Mutations in an antibody Fv against a UPF0033 domain protein

The target was a UPF0033 domain-containing protein from Bacillota, possibly one domain of a longer chain. Its site comprised a loop and adjoining helices, with hydrophobic residues bordered by basic ones.

Target sequence: MEIDVRGLSCPIPVIRTKAAVEKGEKSLLIMGDTEVARENVAKYLKGAGFSIVDNGVENGVWCIKAEK

Starting Fv: VH: EVKLVESGGGLVQPGGSRKLSCAASGFTFSSYDMAWVRQAPGKGPEWVAFIFDDGNGKYYADTVTGRFTISRENAKNTLYLEMSSLRSEDTAMYYCARIELLPDLDFPIDYWGQGTSVTVSS VL: DVVMTQTPLSLPVSLGDQASISCRSSQSLVDYNGNNYLHWYLQKPGQSPKLLIYKASNRASGVPDRFSGSGSGTDFTLKISRVEAEDLGVYFCSQTLTTLATFGGGTKLEIK

A model of the two together, with the target as the first chain:
Amino acid sequence: MEIDVRGLSCPIPVIRTKAAVEKGEKSLLIMGDTEVARENVAKYLKGAGFSIVDNGVENGVWCIKAEK
Amino acid sequence: EVKLVESGGGLVQPGGSRKLSCAASGFTFSSYDMAWVRQAPGKGPEWVAFIFDDGNGKYYADTVTGRFTISRENAKNTLYLEMSSLRSEDTAMYYCARIELLPDLDFPIDYWGQGTSVTVSS
Amino acid sequence: DVVMTQTPLSLPVSLGDQASISCRSSQSLVDYNGNNYLHWYLQKPGQSPKLLIYKASNRASGVPDRFSGSGSGTDFTLKISRVEAEDLGVYFCSQTLTTLATFGGGTKLEIK
């Protein structure tokens, strides 16, 4: 499942990530543009049992790929 | 019926502290994300703090980060807001708020408590 | 930061009238799936706000069908087809696209 949280402020990025996990999504690709959101989303996913497959930044846009 | 009842407000001096409580009933409290929302006199509401249903995620508005702490006791159906280093701009009615999960990943506030007033004045 | 602007600030009506309240946002509230993250609340005198409409046009549970929401992007309207005494109070729009909640300043619906 792909989740775009660019332009969104705390706590929306992590709330949308949690909602996707609670729907049973086991493969997520999340895109955002603030470091606070990147840190919060990564921390949440690790606590939820996901492995962070990729976590990179290009041109001010970060992308997290996570799998469970 | 859903019921949220806040308490713990009052008059406080600048730099002071307060702990607000919200007693919840009429729904399964532990299944809902919760928030505190405040409304300053003559202004629209402003969100303050948010907590996940299990208490493991806590998030704050920039205006209160480092000064306020949200917490919950699911066994007691109670939400808390600990406020410290209070400023005059924190003067508001404080509402306990329940967050509804909608199918398209949207989280409107679907129920508000009655509110408790906090006044920060010397 | 998204700014939510409501007009009018006060709307005097007679019971039975149609009422129309406008909300404008400084940024589009629609995502690429077409969902509008715009909600309406009513705060009756001495009460807390209650959810009326979510996602621009969906009535919350127990809200009468005389309430309807419309609009998309930056311009939104709440209509009441026949105003009743229980509808009086302050109406707020709010957005949840970019924050947990950003509210407008309110519109007071009152008897003229």

HC and LC mark the antibody's heavy and light chains, and residues without a chain label belong to the target. Numbering is sequential along each chain. All structures and outcomes here are unverified predictions from a structural model, with nothing measured.

Initially, HC Trp47, HC Phe50, HC Tyr59 and LC Leu100 surrounded Pro11, while HC Asp33 and HC Asp53 formed salt bridges with Lys18. CDR-H3 lay along Ile15, Ala19 and Lys23. Each mutant was compared with its parent, the best design so far.

1. LC Tyr37Ile with LC Ala56Val was predicted to improve binding. The isoleucine gave up the tyrosine's contact with Arg16, and neither residue at LC 56 engaged the target steadily. HC Phe52 gained contact with Ile15, but the contacts did not clearly explain the improvement. This mutant became the parent.

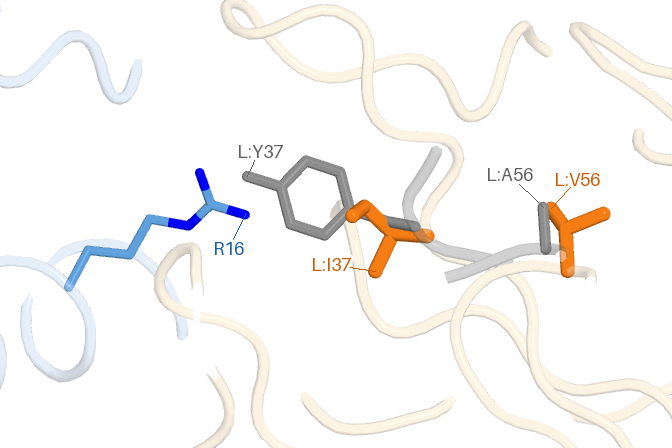
LC Tyr37Ile and LC Ala56Val with Arg16, showing old side chains in gray, new ones in orange and target residues in blue. Only one of the repeated predictions is pictured each time, with dashes for its possible hydrogen bonds; the description keeps to bonds found in a majority of the models.

2. The mutant carrying HC Phe52Leu, HC Leu105Gly and the reversion LC Ile37Tyr was expected to be a stronger binder. HC Leu52 kept Val14 and Tyr44 but released Ile15 and Lys18, and the restored tyrosine again met Arg16. HC 105 lost its packing against Ala19, while HC Leu101 gained Lys18 and Ala19 and HC Phe107 gained Ile12. Glycine may have let CDR-H3 settle closer. All three mutations were carried forward.

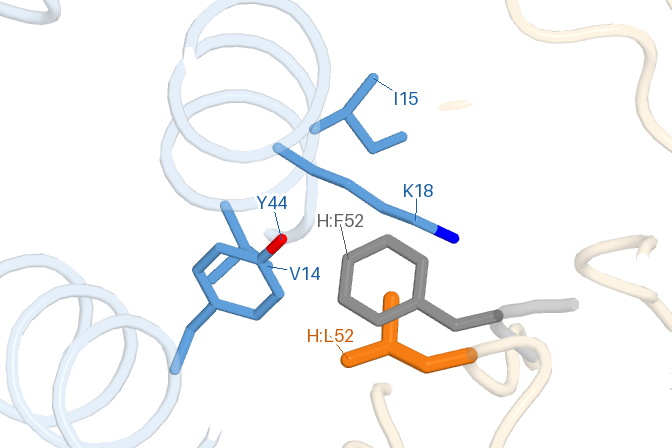
HC Phe52Leu with Val14, Ile15, Lys18 and Tyr44.

3. HC Phe50Gly with HC Asp53Arg was predicted to impair binding severely, and no reliable complex emerged. Glycine removed the ring covering Pro11 and Ile15, while arginine replaced an acidic partner of Lys18 with a like charge. Either could have been responsible.

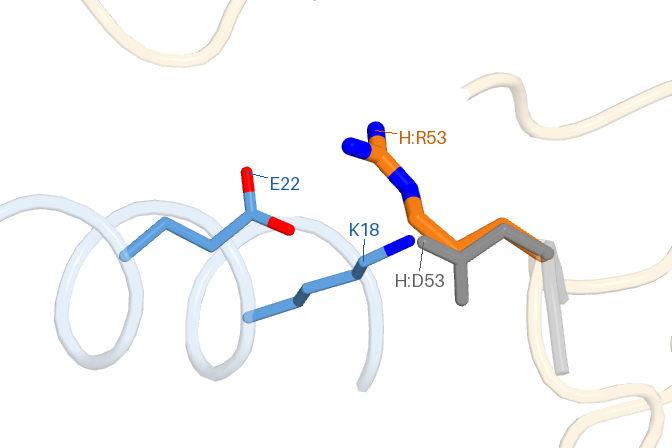
HC Asp53Arg laid onto the parent's pose, near Lys18 and Glu22.

4. HC Asp53Ile with HC Phe107Ile left predicted binding about unchanged. Removing the aspartate cost a salt bridge to Lys18 but also removed a negative charge near Glu22, perhaps an even trade. HC Ile107 held Ile15 without reaching Ile12. Elsewhere, LC Thr99 gained a hydrogen bond to the Cys10 backbone, and the parent's salt bridge from LC Asp31 to Arg16 disappeared. The parent was retained.

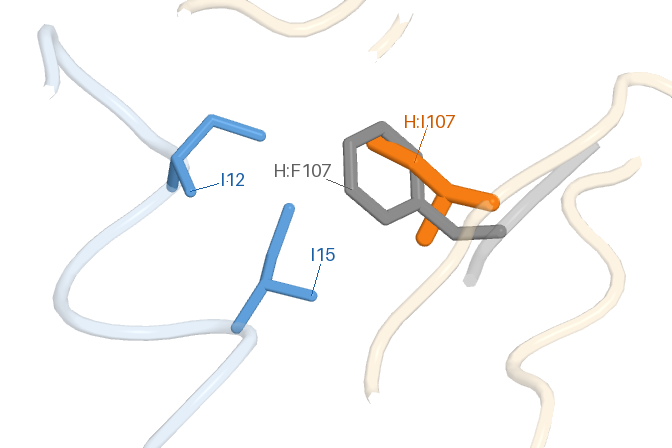
HC Phe107Ile with Ile12 and Ile15.

5. HC Phe50Lys, LC Thr98Gln and LC Thr99Ile were expected to give a much weaker binder. The antibody could not be placed with confidence. In the parent, LC Thr98 bonded to the Ser9 backbone and LC Thr99 only grazed Cys10 and Ile12. Putting a charge against hydrophobic Pro11 and Ile15 was a plausible cause, though not an isolated one.

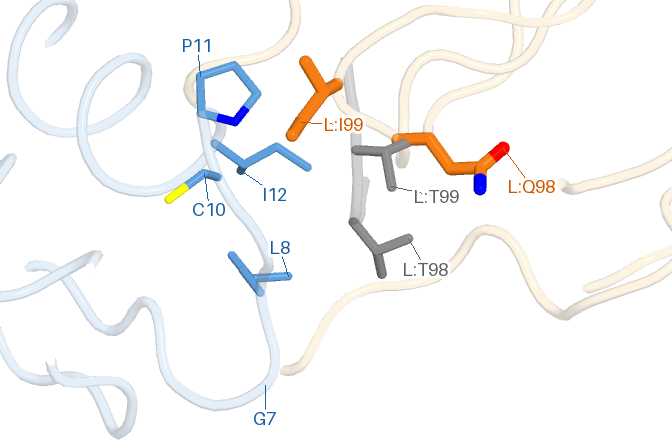
LC Thr99Ile and LC Thr98Gln near Leu8, Cys10, Pro11 and Ile12.

6. Together, HC Tyr59Trp, LC Tyr37Gln and LC Leu100Trp were predicted to impair binding. Both tryptophans contacted Cys10 and Pro11, but HC 59 lost Asn40, and the glutamine scarcely reached Arg16. HC Trp47 lost Pro11, HC Leu52 exchanged Tyr44 for Lys18, and the backbone bond to Ser9 broke. The larger rings may have crowded the pocket around the proline.

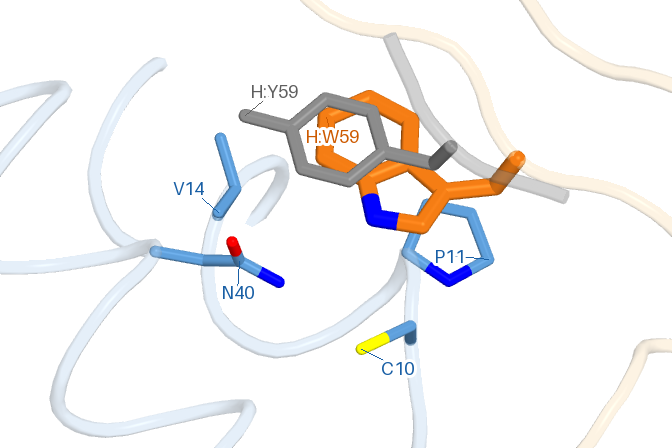
HC Tyr59Trp with Cys10, Pro11, Val14 and Asn40.

7. A large loss of binding was predicted for HC Gly105Ala, HC Phe107Tyr and LC Leu100Asp. No dependable arrangement was found. The aspartate put a charge where leucine had covered Pro11, and the tyrosine added a hydroxyl to the ring against Ile12 and Ile15. Burying either group could have been costly.

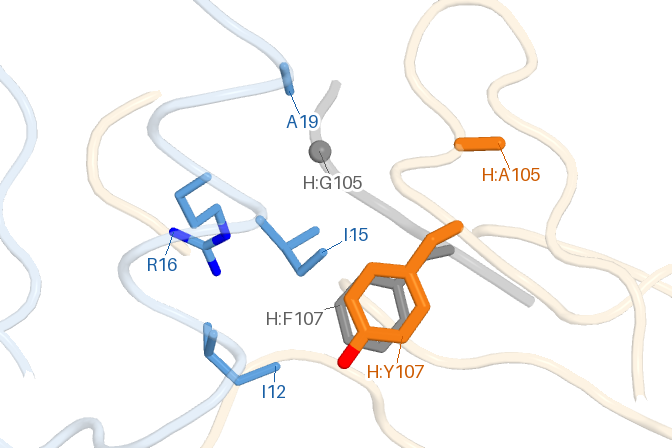
HC Phe107Tyr and HC Gly105Ala with Ile12, Ile15, Arg16 and Ala19.

8. The mutant with HC Phe50Val, HC Leu52Thr and LC Leu100Val was expected to be a far weaker binder. LC Val100 still met Pro11, but HC Val50 reached neither Pro11 nor Ile15, and HC Trp47 also lost the proline. HC Thr52 traded Val14 and Tyr44 for Lys18. New hydrogen bonds to Glu2, Asp4 and Arg16 apparently could not offset the thinner hydrophobic packing.

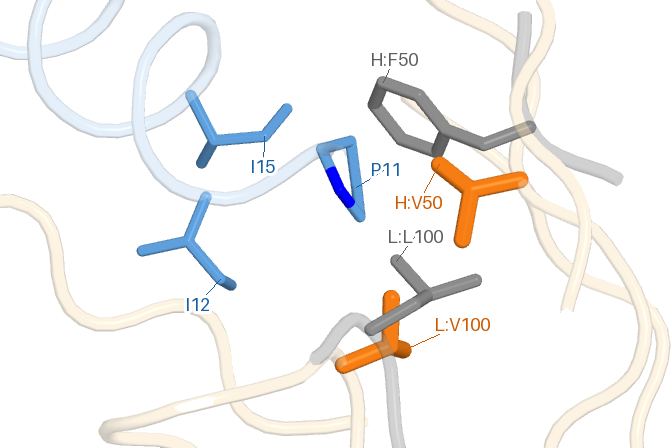
LC Leu100Val and HC Phe50Val with Pro11, Ile12 and Ile15.

9. HC Asp53Gln with HC Leu102Trp was predicted to impair binding. Glutamine reduced the Lys18 salt bridge to a hydrogen bond, and tryptophan, like the leucine, only brushed Ala19. Mutant 4 had lost the same bridge at no net cost, so that loss was an incomplete explanation.

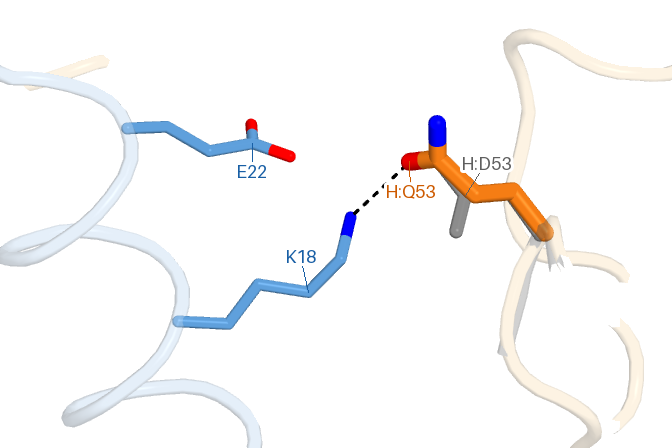
HC Asp53Gln with Lys18 and Glu22.

10. HC Asp33Lys with HC Leu101Phe was expected to weaken binding greatly, and yielded no credible complex. Both original residues had engaged Lys18. The charge reversal probably turned attraction into repulsion, and phenylalanine may have fitted poorly where leucine had lain against Lys18 and Ala19.

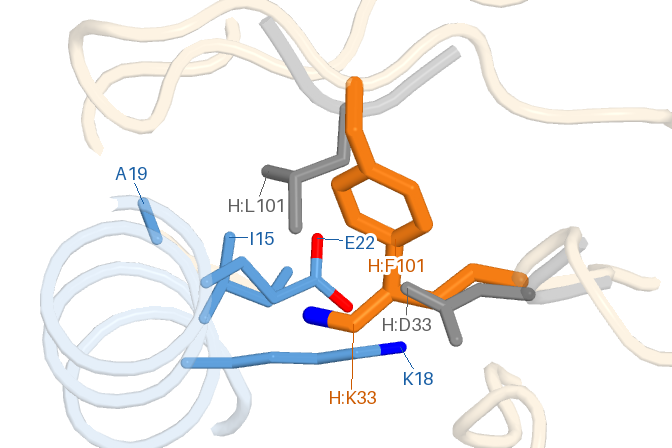
HC Leu101Phe and HC Asp33Lys laid onto the parent's pose, near Ile15, Lys18, Ala19 and Glu22.

11. LC Leu97Tyr with LC Thr98Tyr was expected to make a weaker binder. LC Tyr97 merely preserved the contact with Leu8, while LC Tyr98 lost the backbone bond and only skimmed Ser9 and Ile12. LC Leu100 left Pro11 and the Arg16 salt bridge opened, suggesting that CDR-L3 had shifted.

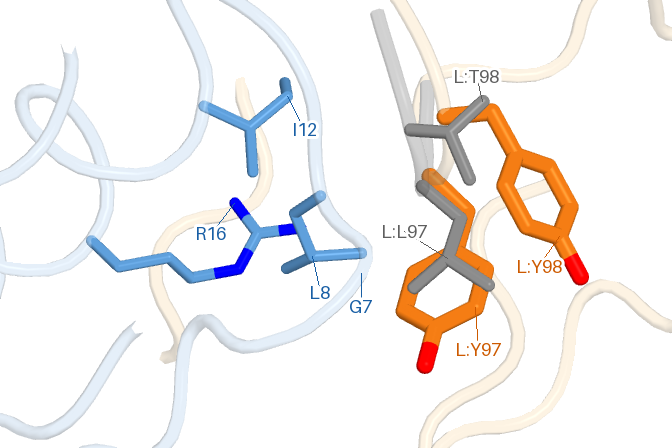
LC Thr98Tyr and LC Leu97Tyr with Gly7, Leu8, Ile12 and Arg16.

12. HC Asp53Thr, HC Leu102Ile and LC Tyr32Glu were predicted to impair binding sharply. LC Tyr32 had rested against Asp4, so glutamate there set two negative charges together, probably unfavorably. The threonine could not keep the salt bridge to Lys18, the isoleucine made no lasting contact, and the Arg16 bridge was lost.

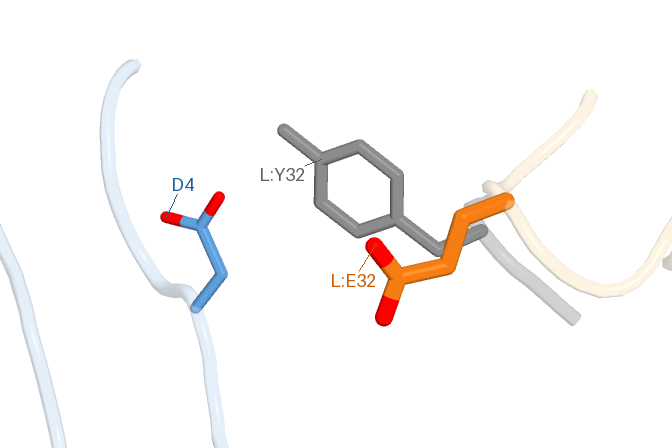
LC Tyr32Glu with Asp4.

13. Much weaker binding was expected from HC Pro103Arg, LC Tyr32Glu and LC Thr99Tyr. The arginine kept contact with Lys23 and added a backbone hydrogen bond to it, while the new tyrosine made only glancing contacts. Glutamate again sat near Asp4, consistent with repulsion, and both the Arg16 bridge and the Ser9 backbone bond disappeared.

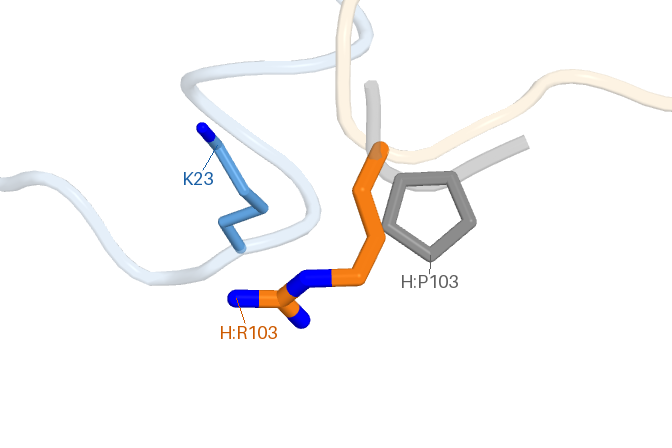
HC Pro103Arg with Lys23.

14. HC Leu101Arg, HC Gly105Leu and LC Thr98Tyr were predicted to impair binding heavily. The antibody adopted a different orientation, with HC Leu105 near Gly7 and LC Tyr98 against Val36. HC 101 left Lys18 and Ala19 and lay beside Arg16. Arginine probably suited this basic helix poorly, although the rearrangement obscured individual effects.

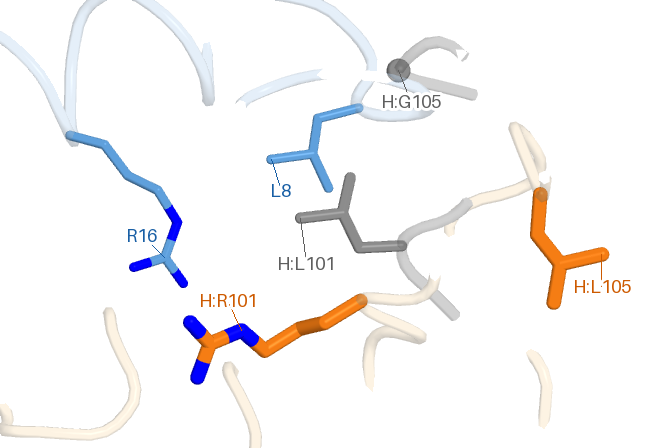
HC Leu101Arg and HC Gly105Leu near Leu8 and Arg16, with the parent laid onto the new pose.

15. With HC Leu52Ser, HC Gly105Lys and HC Phe107His, the mutant was expected to be a far weaker binder. It too sat differently, with the lysine against Gly7. Serine and histidine made no stable contacts, whereas their predecessors had covered Val14, Tyr44, Ile12 and Ile15. These polar replacements seemed ill suited to that hydrophobic surface.

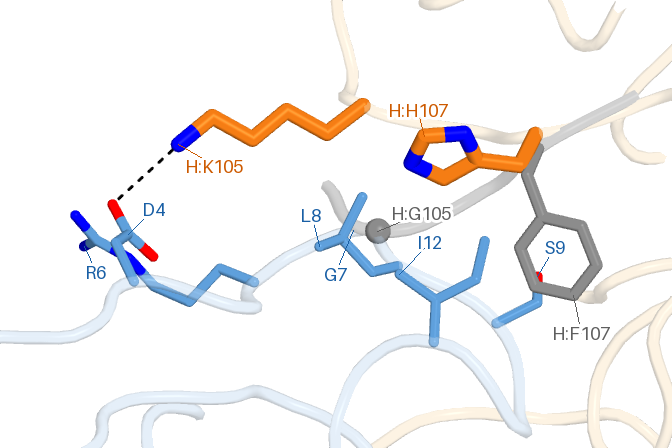
HC Gly105Lys and HC Phe107His near Gly7, Leu8 and Ile12, with the parent laid onto the new pose.

16. HC Leu52Tyr, HC Phe107Leu and LC Thr98Leu were predicted to impair binding greatly. The Ser9 backbone bond survived, but HC 107 lost Ile12, and HC Tyr52 met Lys18 instead of Val14 and Tyr44. HC Trp47 and HC Phe50 both lost Pro11, and HC Tyr59 lost Val14, suggesting a loosened central pocket.

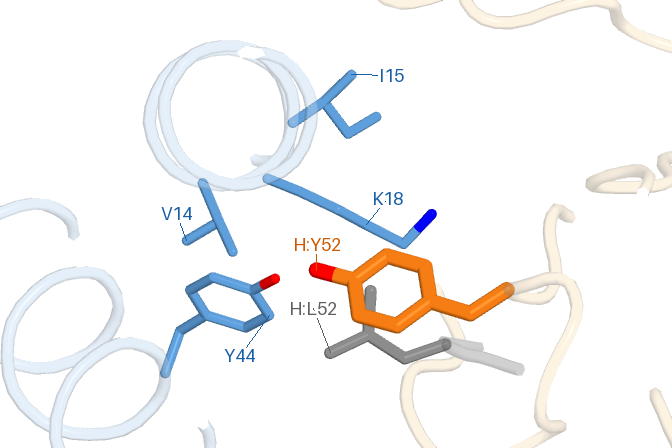
HC Leu52Tyr with Val14, Ile15, Lys18 and Tyr44.

17. HC Phe107Ile, LC Leu97Tyr and LC Thr98Tyr were predicted to improve binding. Both tyrosines lay against Leu8. LC Tyr97 added packing and a backbone hydrogen bond with Arg16, and LC Tyr98 kept the Ser9 bond. These gains apparently outweighed lost contacts with Ile12, Val14 and Asp4 and the lost Arg16 salt bridge. Only HC Phe107Ile distinguished this mutant from mutant 11, so the smaller side chain may have given the tyrosines room to seat. This became the parent.

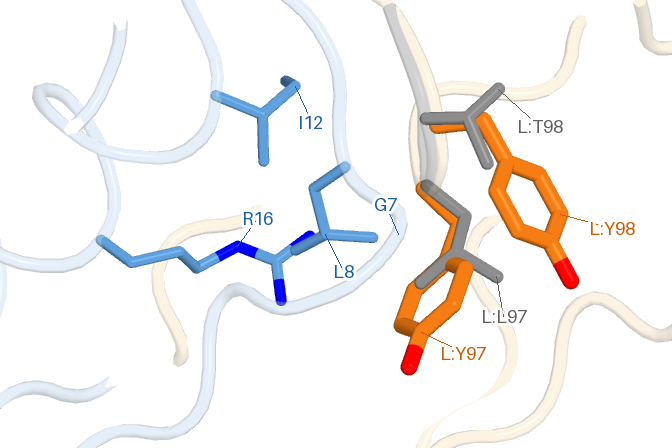
LC Thr98Tyr and LC Leu97Tyr with Gly7, Leu8, Ile12 and Arg16.

18. HC Ser31Asp, HC Gly105Tyr and the reversion LC Tyr97Leu were expected to give a much weaker binder. HC 31 still made no stable contact, HC Tyr105 met Arg16 and Ala19, and the Arg16 salt bridge returned. However, LC Leu97 only grazed Leu8, Ile12 and Arg16 and lacked the hydrogen bond, which may have outweighed those gains.

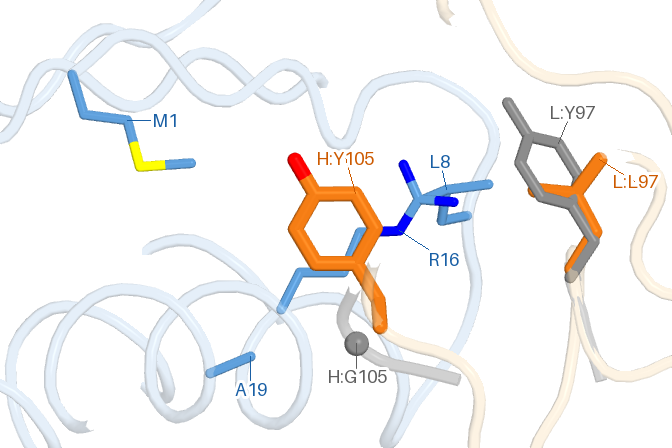
HC Gly105Tyr and LC Tyr97Leu with Leu8, Arg16 and Ala19.

Mutant 17 was the best design and was expected to be a far stronger binder than the starting Fv. It carried HC Phe52Leu, HC Leu105Gly, HC Phe107Ile, LC Ala56Val, LC Leu97Tyr and LC Thr98Tyr.

Final Fv: VH: EVKLVESGGGLVQPGGSRKLSCAASGFTFSSYDMAWVRQAPGKGPEWVAFILDDGNGKYYADTVTGRFTISRENAKNTLYLEMSSLRSEDTAMYYCARIELLPDGDIPIDYWGQGTSVTVSS VL: DVVMTQTPLSLPVSLGDQASISCRSSQSLVDYNGNNYLHWYLQKPGQSPKLLIYKVSNRASGVPDRFSGSGSGTDFTLKISRVEAEDLGVYFCSQTYYTLATFGGGTKLEIK

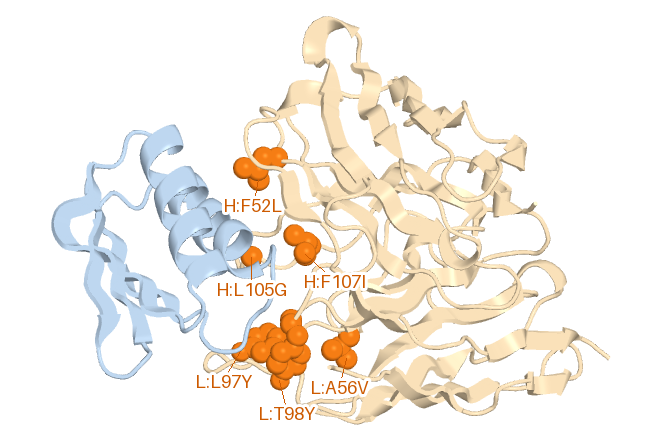
The final complex, with the target pale blue, the binder pale orange and side chains that differ from the start as orange spheres.

Because mutations came in groups, most preferences at single positions remained inferences. The predictions favored a hydrophobic pocket around Pro11, built from HC Trp47, HC Phe50, HC Tyr59 and LC Leu100. They favored aliphatic side chains at HC 52, 101 and 107 against the helices, and acidic partners for Lys18 at HC 33 and, less clearly, HC 53. Tyrosines at LC 97 and 98, covering Leu8 and Arg16 with the Ser9 backbone bond intact, were favored only alongside HC Ile107. They disfavored mutants that charged, shrank or crowded the Pro11 pocket, replaced HC Gly105, put glutamate beside Asp4, or brought positive charge toward Lys18 and Arg16.